Q: The target is a DUF4296 domain-containing protein from Bacteroidota: MSFFKRIFLFLVFFGGTVGAFSQAEKTPKMHDIFLAFIQKKLALNPQESGRMRPLVIRYFNETRKIHQNFTDPLIREQQKIDLKIRYRNLFSPIIGKDRSNRFFAEEQLFRKRVREELRQRKKV

The starting binder is an antibody Fv: VH: QVQLVQSGAEVKKPGASVKVSCRASGYILPFSNIHWVRQAPGQGLEWMGWSGFSSGEANYTQKFQGRVTLTTDTSINTAYMELSRLRPDDTAVYYCARSEQVFDIPLEMDPWGQGTLVTVSS VL: QSVLTQPPSASGSPGQSVTISCTGTSNDFVDFDYLSWYQHHPGKAPKLMIYEASNRESGVPDRFSGSKSGNTASLTVSGLQAEDEADYYCNSYLNLGISVFGGGTKLTVL

A model of the two together, with the target as the first chain:
């Protein structure tokens, strides 16, 4: 079973099957699922993961703002590319240049896999 | 499988308010948005807005700003659309629909509720 | 706001093919990568047919197909059957907070 499918099974289990009243756990947010995914894909140690977390959250918040603030598709893509370049520069001192470049390829893979799992879950 | 079941038909007078409920059967992910779409007689589908099921964030078109309130109650898996200061041209079938959102990318609307007829007449 | 323009009606005989267009103007910036098509029979909930312009939803007959080119998306129904008589809507997004439906196309099977 792939790591990604295990994350979705965890979401279902955590959101619906862990019914102990004394265990009031928050449902994981999408960025938490992504952080678990990227930690494995880029082999981040705990220090790297801790330093990356606030940057990754900020990156996704800024991506959302670009979609909210720009309706022209070409301008939106320009803004997203500029954002990625900025965050590559912020990631590089933490995880090195190679993993900083790979981050965005892994992000696209994550987005594709999330969509696939969400659609498969609808069918079952 | 998630199903959306809406409250029953309403008959209202101009100036009143209506609150339509949309209850989800089954598990709703925290990334889910509930959209509200209406269809007036002889007209097409008109998108009104959405609310985030867990976040409570709501967004709606300028046309409905100030008259629509979109809310959720996660304890009973229910979303609500309240429309105030009703006018006869608010007569329509009101649908709720779920859309998952992956960060900045909204997915398609599926499933849809069965619709709620709201009739506004003198 | 972006406007998606559909023909108000389309028709075909059983077994024929019909194509329904969904066009944005040069002043409307709708994301055609995330365009969906919905079928709406009177008295029923709308039904998702096509997502991301060209992907058929599970359970939708393979005679339904979607495509896009430039600022136009198309829904094609081949091998037309009586149950295909319905209203068809395209839908997409300007941004996270705004969705847009086309005006709808009434498909008549003759």
């Amino acid at each position: 079973m792939s790591f990604f499918k295990r994350i979705f099974l965890f979401l279902v289990f955590f959101g619906g099957t862990v019914g102990a009243f004394s265990q009031a756990e928050k449902t994981p947010k999408m960025h938490d699922i992504f952080l678990a995914f990227i930690q494995k894909k880029l082999a981040l140690n705990p220090q790297e993961s801790g330093r990356m977390r606030p940057l990754v959250i900020r990156y996704f918040n800024e991506t959302r703002k670009i979609h909210q603030n720009f309706t022209d598709p070409l301008i939106r893509e320009q803004q997203k590319i500029d954002l990625k370049i900025r965050y590559r520069n912020l990631f590089s001192p933490i995880i090195g240049k190679d993993r900083s470049n790979r981050f965005f390829a892994e992000e696209q893979l994550f987005r594709k896999r999330v969509r696939e799992e969400l659609r498969q879950r609808k069918k079952v | 499988q998630v199903q959306l079941v809406q409250s029953g038909a309403e008959v209202k007078k101009p100036g009143a308010s209506v609150k339509v409920s949309c209850r989800a059967s089954g598990y709703i992910l925290p990334f889910s948005n509930i959209h509200w779409v209406r269809q007036a007689p002889g007209q097409g589908l008109e998108w009104m807005g959405w609310s985030g099921f867990s976040s409570g964030e709501a967004n709606y078109t300028q046309k409905f700003q100030g008259r629509v309130t979109l809310t959720t109650d996660t304890s009973i898996n229910t979303a609500y659309m309240e429309l105030s200061r009703l006018r006869p041209d608010d007569t329509a079938v009101y649908y709720c629909a779920r859309s998952e959102q992956v960060f900045d990318i909204p997915l398609e609307m599926d499933p849809w509720g069965q619709g709620t007829l709201v009739t506004v007449s003198s | 706001q972006s406007v998606l323009t559909q023909p108000p009606s389309a028709s075909g005989s059983p077994g024929q093919s019909v194509t329904i267009s969904c066009t944005g103007t040069s002043n409307d910036f709708v994301d055609f990568d995330y365009l969906s098509w919905y079928q709406h029979h009177p008295g029923k909930a709308p039904k998702l047919m096509i997502y991301e312009a060209s992907n058929r939803e599970s359970g939708v007959p393979d005679r339904f197909s979607g495509s896009k080119s430039g600022n136009t998306a198309s829904l094609t129904v081949s091998g037309l059957q009586a149950e295909d008589e319905a209203d068809y809507y395209c839908n997409s997004y300007l941004n996270l907070g705004i969705s847009v439906f086309g005006g709808g196309t009434k498909l008549t099977v003759l």

How does it sit?

A: Every structure and binding outcome here is a computed prediction, not a measurement. Numbering is sequential along each chain; binder residues carry HC (heavy chain) or LC (light chain), and unlabelled residues are the target's. The binder lies against a largely helical, positively charged surface. In CDR-H3, HC Phe103 occupies a mostly hydrophobic pocket, while acidic residues from both chains pair with arginines and Lys122.

Q: Round 1 makes HC F103L and LC G97N. HC Phe103 touches Met30, His31, Phe34, Phe60, Phe110 and Arg111; LC Gly97 has no steady contact. What should happen to binding?

A: Probably nothing, so neither is kept. HC Leu103 loses His31 and Phe34 but may fill enough of the pocket. LC Asn97 only grazes Gln68.

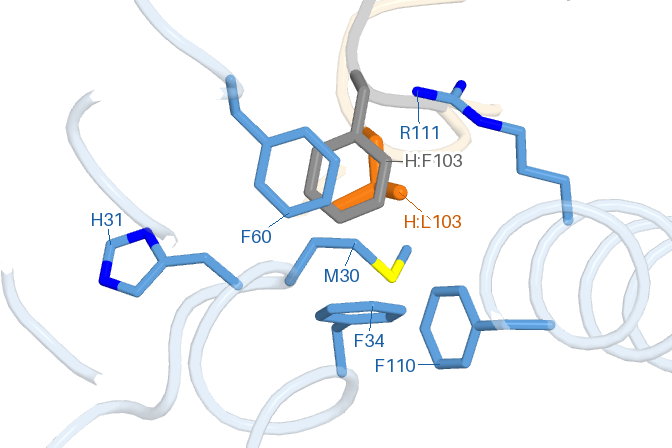
HC F103L among Met30, Phe34, Phe60 and Phe110, with the old side chain gray, the new orange and target residues blue. In every panel, a dashed line is a polar contact in that particular model; the text goes by what most predictions agree on, which may be fewer bonds.

Q: Say we introduce HC D104E and LC S99A. HC Asp104 hydrogen-bonds to His67 and pairs with Arg111; LC Ser99 has no steady partner. Gain, loss or no real change?

A: A predicted gain, making this the running best. The pose shifts, and HC Glu104 keeps Arg111 while packing against Arg64 and His67. Its extra reach may help, though LC Ala99, still without contacts, could contribute.

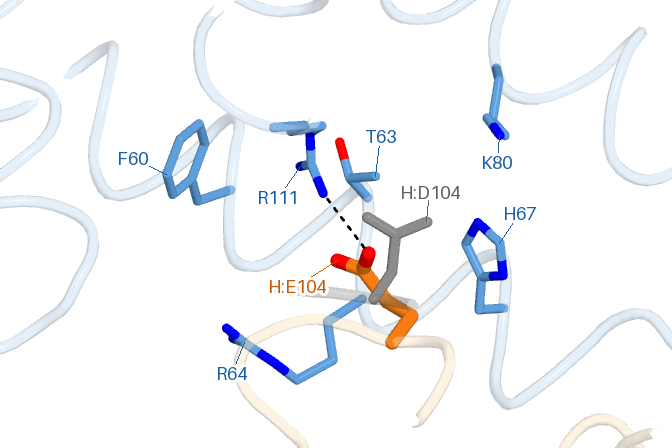
HC D104E near Arg64, His67 and Arg111.

Q: Next, HC E104D gives up that glutamate, and LC V30G removes a valine grazing Pro73. True or false: this binds less well than the running best.

A: True, as predicted. HC Asp104 keeps Arg111, but the pose shifts and HC Val102 and HC Phe103 lose some packing. LC Gly30 loses Pro73. Either mutation could be responsible.

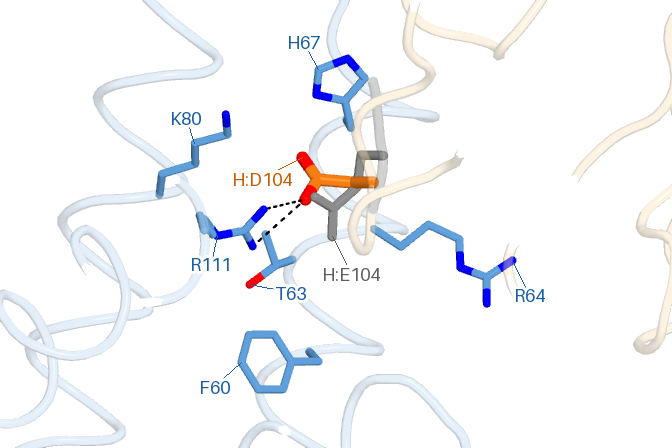
HC E104D near Arg64, His67 and Arg111.

Q: Rate HC F103Y with LC E52Y. HC Phe103 now touches Met30, Phe110, Arg111 and Val114; LC Glu52 pairs with Arg115 and Arg119.

A: Very harmful, most likely. No reliable pose emerges, so contacts cannot explain it. Burying a hydroxyl and removing an acid beside arginines are both plausible costs.

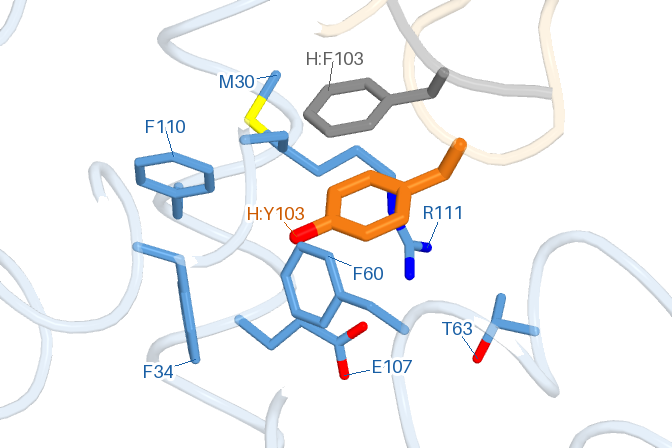
HC F103Y with Met30, Phe34, Phe60 and Phe110.

Q: What would you expect from HC I105E and LC D33R? HC Ile105 makes a backbone hydrogen bond to Arg115; LC Asp33 has no steady contact.

A: Probably much stronger binding, and both join the running best. In a shifted pose, HC Glu105 bridges Arg111 and Arg115. LC Arg33 pairs with Glu77, despite nearby Arg76 and Lys80. Better charge matching is the likely reason.

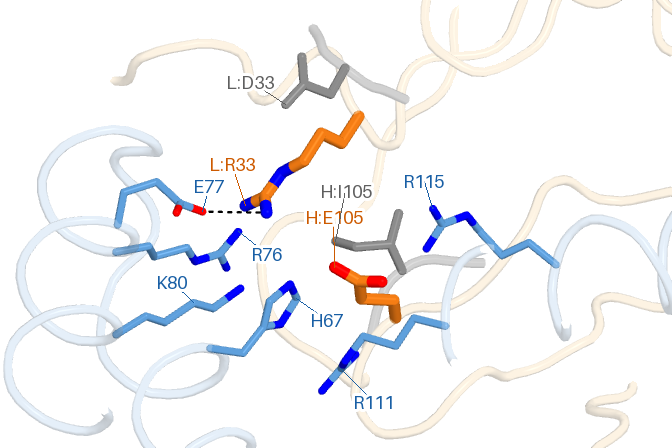
HC I105E and LC D33R with Glu77, Arg111 and Arg115.

Q: Suppose we make HC F31R and LC R33L. HC Phe31, in CDR-H1, rests on Leu11, Lys29, Met30 and Ile33; LC Arg33 holds Glu77. Gain, loss or neither?

A: A predicted loss. HC Arg31 merely brushes Met30, and LC Leu33 finds no partner. Losing either the hydrophobic packing or the salt bridge could explain it.

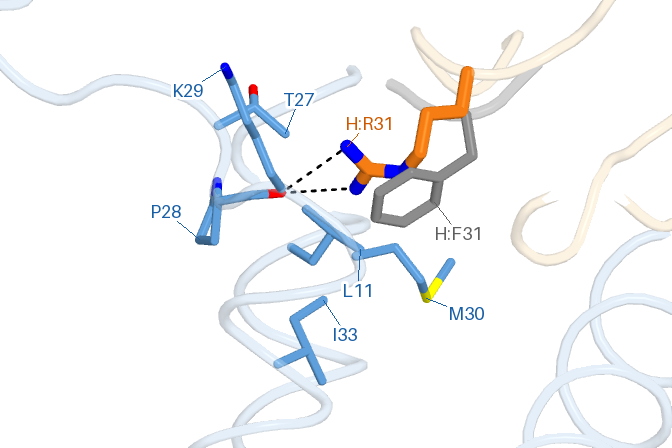
HC F31R near Leu11, Met30 and Ile33.

Q: HC F103I changes the pocket phenylalanine, and LC Y51E a framework tyrosine against Arg119. True or false: binding falls below the running best.

A: True, in the prediction. LC Glu51 gains a salt bridge to Arg119, but HC Ile103 loses His31 and Phe34. Leucine lost those too without a net penalty, so isoleucine's branching or the missing tyrosine may matter.

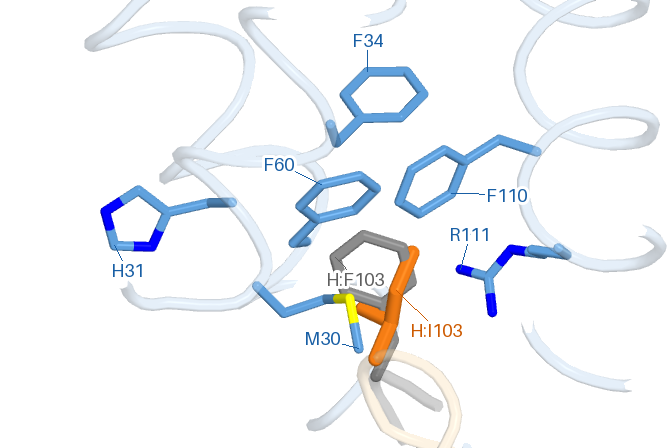
HC F103I among Met30, His31, Phe34 and Phe110.

Q: Rate HC E104D with HC E105I. Both glutamates pair with Arg111, and HC Glu105 also with Arg115.

A: Very harmful, most likely. HC Asp104 retains Arg111, but HC Ile105 loses both salt bridges and hardly reaches Arg115. LC Arg33 remains, suggesting it cannot replace the glutamate pair.

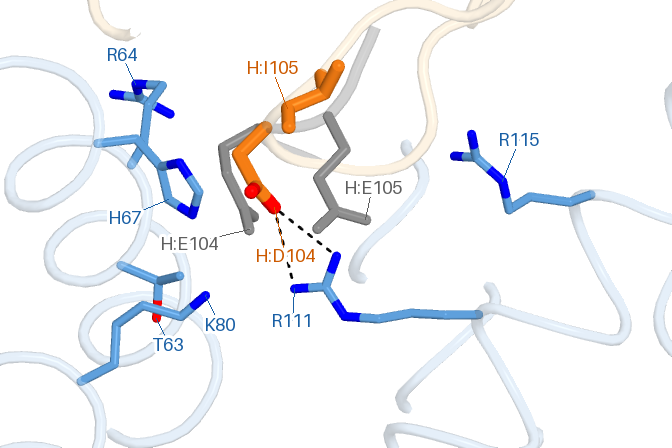
HC E104D and HC E105I near Arg111 and Arg115.

Q: What should LC V30S do alone? The valine only skims Pro73.

A: Probably nothing, and it is not kept. LC Ser30 has no steady contact, so the position seems peripheral.

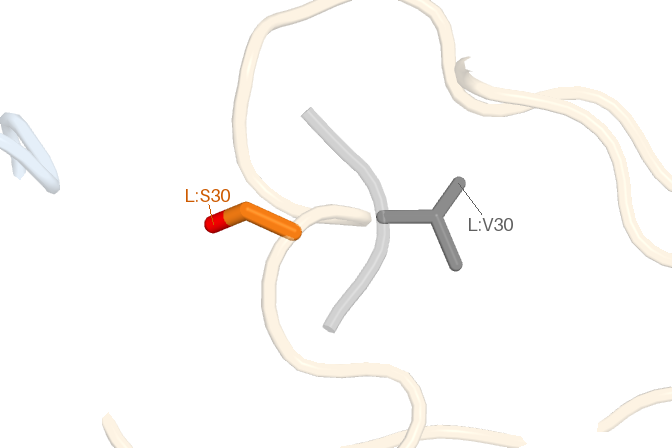
LC V30S, with the old binder overlaid on the new pose and no target residue close enough to draw.

Q: Say we combine HC F31W, at the phenylalanine on Leu11, Lys29, Met30 and Ile33, with LC E52D, at the glutamate on Arg119. Gain, loss or neither?

A: A predicted loss. HC Trp31 reaches Phe8 but loses Leu11 and Lys29, while LC Asp52 keeps Arg119. The bulkier ring may fit poorly, though neither mutation is isolated.

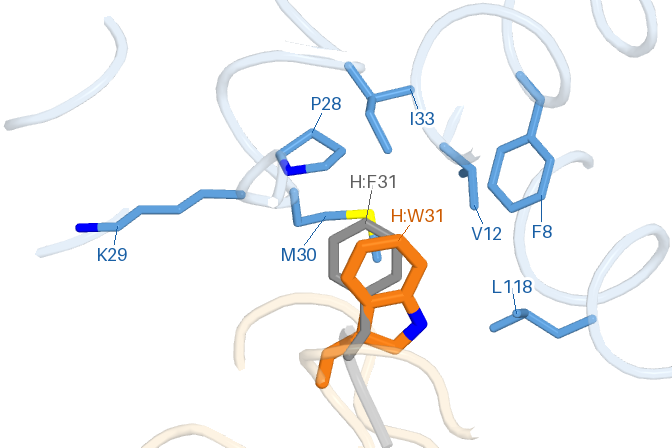
HC F31W near Phe8, Met30 and Ile33.

Q: LC F29Y and LC V30A alter CDR-L1 residues touching Asp72 and, faintly, Pro73, respectively. True or false: binding weakens.

A: False; predicted binding is about equal, and the running best stays. LC Tyr29 touches both, and LC Ala30 still grazes Pro73. This edge appears tolerant.

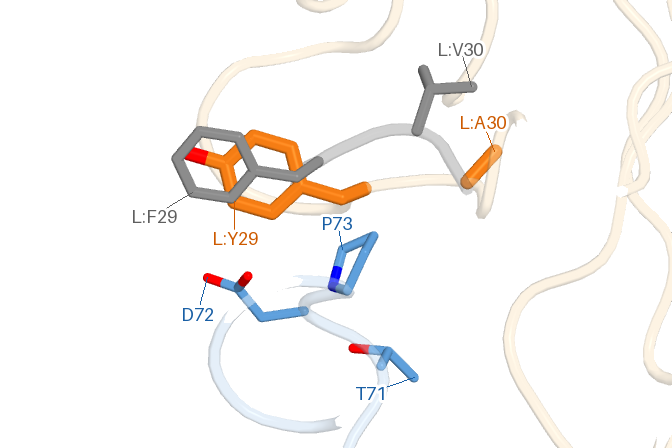
LC F29Y and LC V30A beside Asp72 and Pro73.

Q: Rate HC L107I with LC S58P. HC Leu107 lies against Arg115 and Leu118; LC Ser58 brushes Lys123.

A: Harmful, most likely. HC Ile107 keeps both partners and LC Pro58 packs against Lys123, so these contacts offer no explanation.

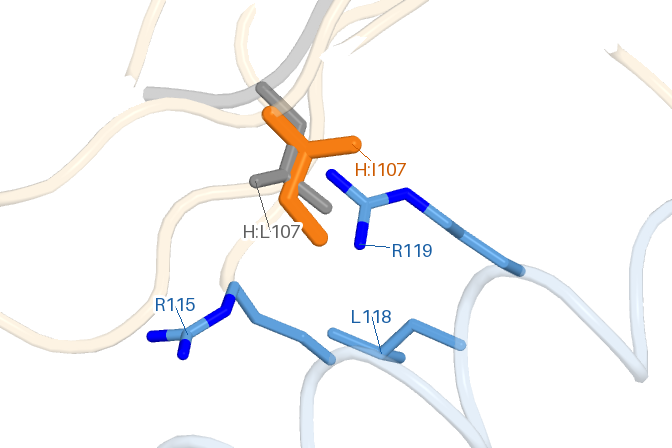
HC L107I near Arg115, Leu118 and Arg119.

Q: What would you expect from HC Q101W alone? The glutamine scarcely contacts Met30.

A: Probably stronger binding, and it becomes the running best. HC Trp101 only skims Met30, Arg64 and Leu118, while HC Val102 gains Arg115. The ring may steady CDR-H3, but its contacts explain little.

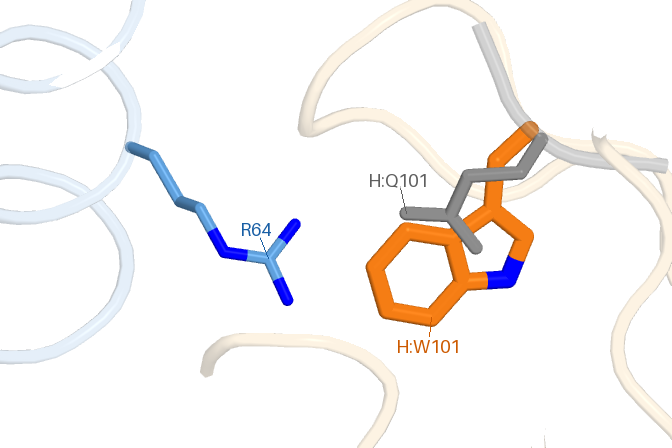
HC Q101W near Arg64.

Q: Suppose we add HC S54G and LC Y51R. HC Ser54 has no steady contact; LC Tyr51 leans on Arg119. Gain, loss or neither?

A: No real change is predicted, so neither stays. HC Gly54 remains without a partner. LC Arg51 still packs against Arg119, perhaps offsetting their repulsion.

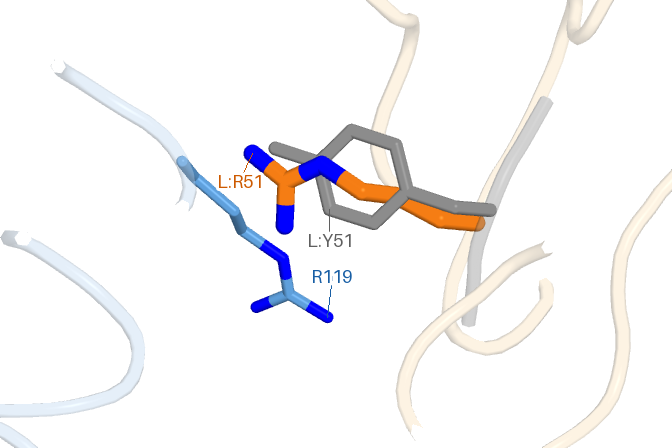
LC Y51R beside Arg119.

Q: HC W101E replaces that lightly contacting tryptophan, and HC E104D the glutamate on Thr63, Arg64, His67 and Arg111. True or false: this binds less well than the running best.

A: True, as modelled, although HC Glu101 pairs with Arg64, and HC Asp104 with Lys80 and Arg111. The new salt bridges apparently cannot make up for the larger side chains.

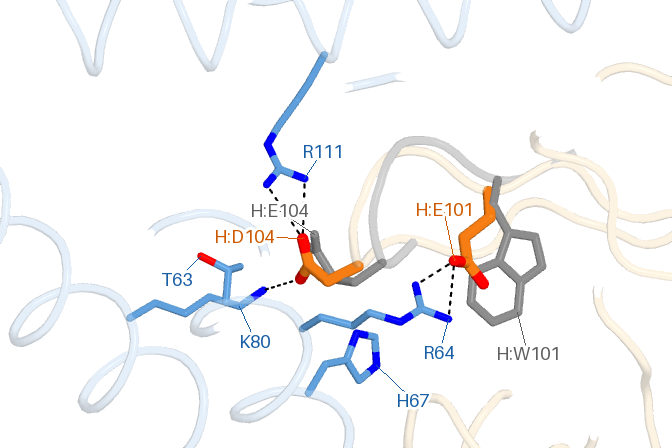
HC W101E and HC E104D near Arg64, Lys80 and Arg111.

Q: Rate HC Y27L with HC L107I. HC Tyr27 touches Val12; HC Leu107 touches Arg115 and Leu118.

A: Harmful, most likely. HC Leu27 loses Val12, HC Ile107 loses Leu118, and HC Leu29 leaves Phe8 and Leu11. Disturbed hydrophobic packing at either site may be the cause.

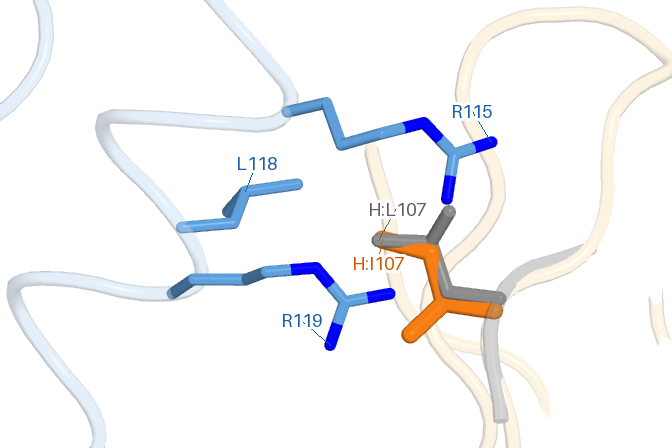
HC L107I with Arg115, Leu118 and Arg119.

Q: What should HC P30M and HC L107Y do? HC Pro30 rests on Leu11 and Thr27, and HC Leu107 on Arg115 and Leu118.

A: Probably weaken binding greatly. HC Met30 keeps only Leu11, and HC Tyr107 trades Leu118 for Arg119. Proline may have shaped CDR-H1, and tyrosine may fit poorly in leucine's place.

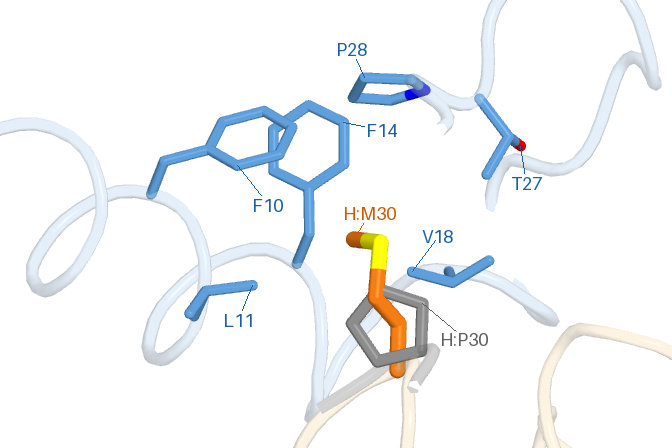
HC P30M near Leu11 and Thr27.

Q: Which design is best overall?

A: The one from round 13, carrying HC Q101W, HC D104E, HC I105E, LC D33R and LC S99A. It has a confident modelled interface and is predicted to bind far better than the start: VH: QVQLVQSGAEVKKPGASVKVSCRASGYILPFSNIHWVRQAPGQGLEWMGWSGFSSGEANYTQKFQGRVTLTTDTSINTAYMELSRLRPDDTAVYYCARSEWVFEEPLEMDPWGQGTLVTVSS VL: QSVLTQPPSASGSPGQSVTISCTGTSNDFVDFRYLSWYQHHPGKAPKLMIYEASNRESGVPDRFSGSKSGNTASLTVSGLQAEDEADYYCNSYLNLGIAVFGGGTKLTVL

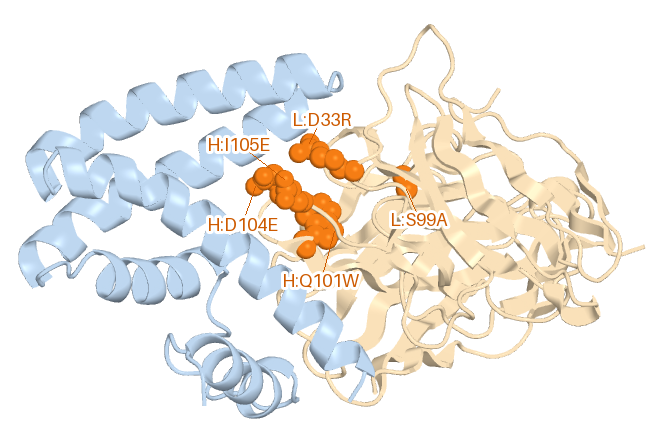
The final complex, target pale blue and binder pale orange, with mutated side chains as orange spheres.

Q: What does this target want from a binder?

A: The predictions favor a hydrophobic anchor flanked by acids. HC Phe103 fills the pocket around Met30, Phe60 and Phe110, where leucine also seems tolerated. HC Glu104 and HC Glu105 engage Arg111 and Arg115, with tryptophan favored at HC 101. LC Arg33 suits Glu77, and LC Glu52 suits Arg119. HC Tyr27, HC Pro30, HC Phe31 and HC Leu107 supply further packing, while LC 29 and LC 30 allow some variation.

The predictions discourage shortening HC Glu104, removing the acid at HC 105, putting tyrosine or isoleucine at HC 103, and replacing those packing residues, although these changes all came in pairs, leaving individual blame uncertain. Extra salt bridges alone do not ensure better predicted binding.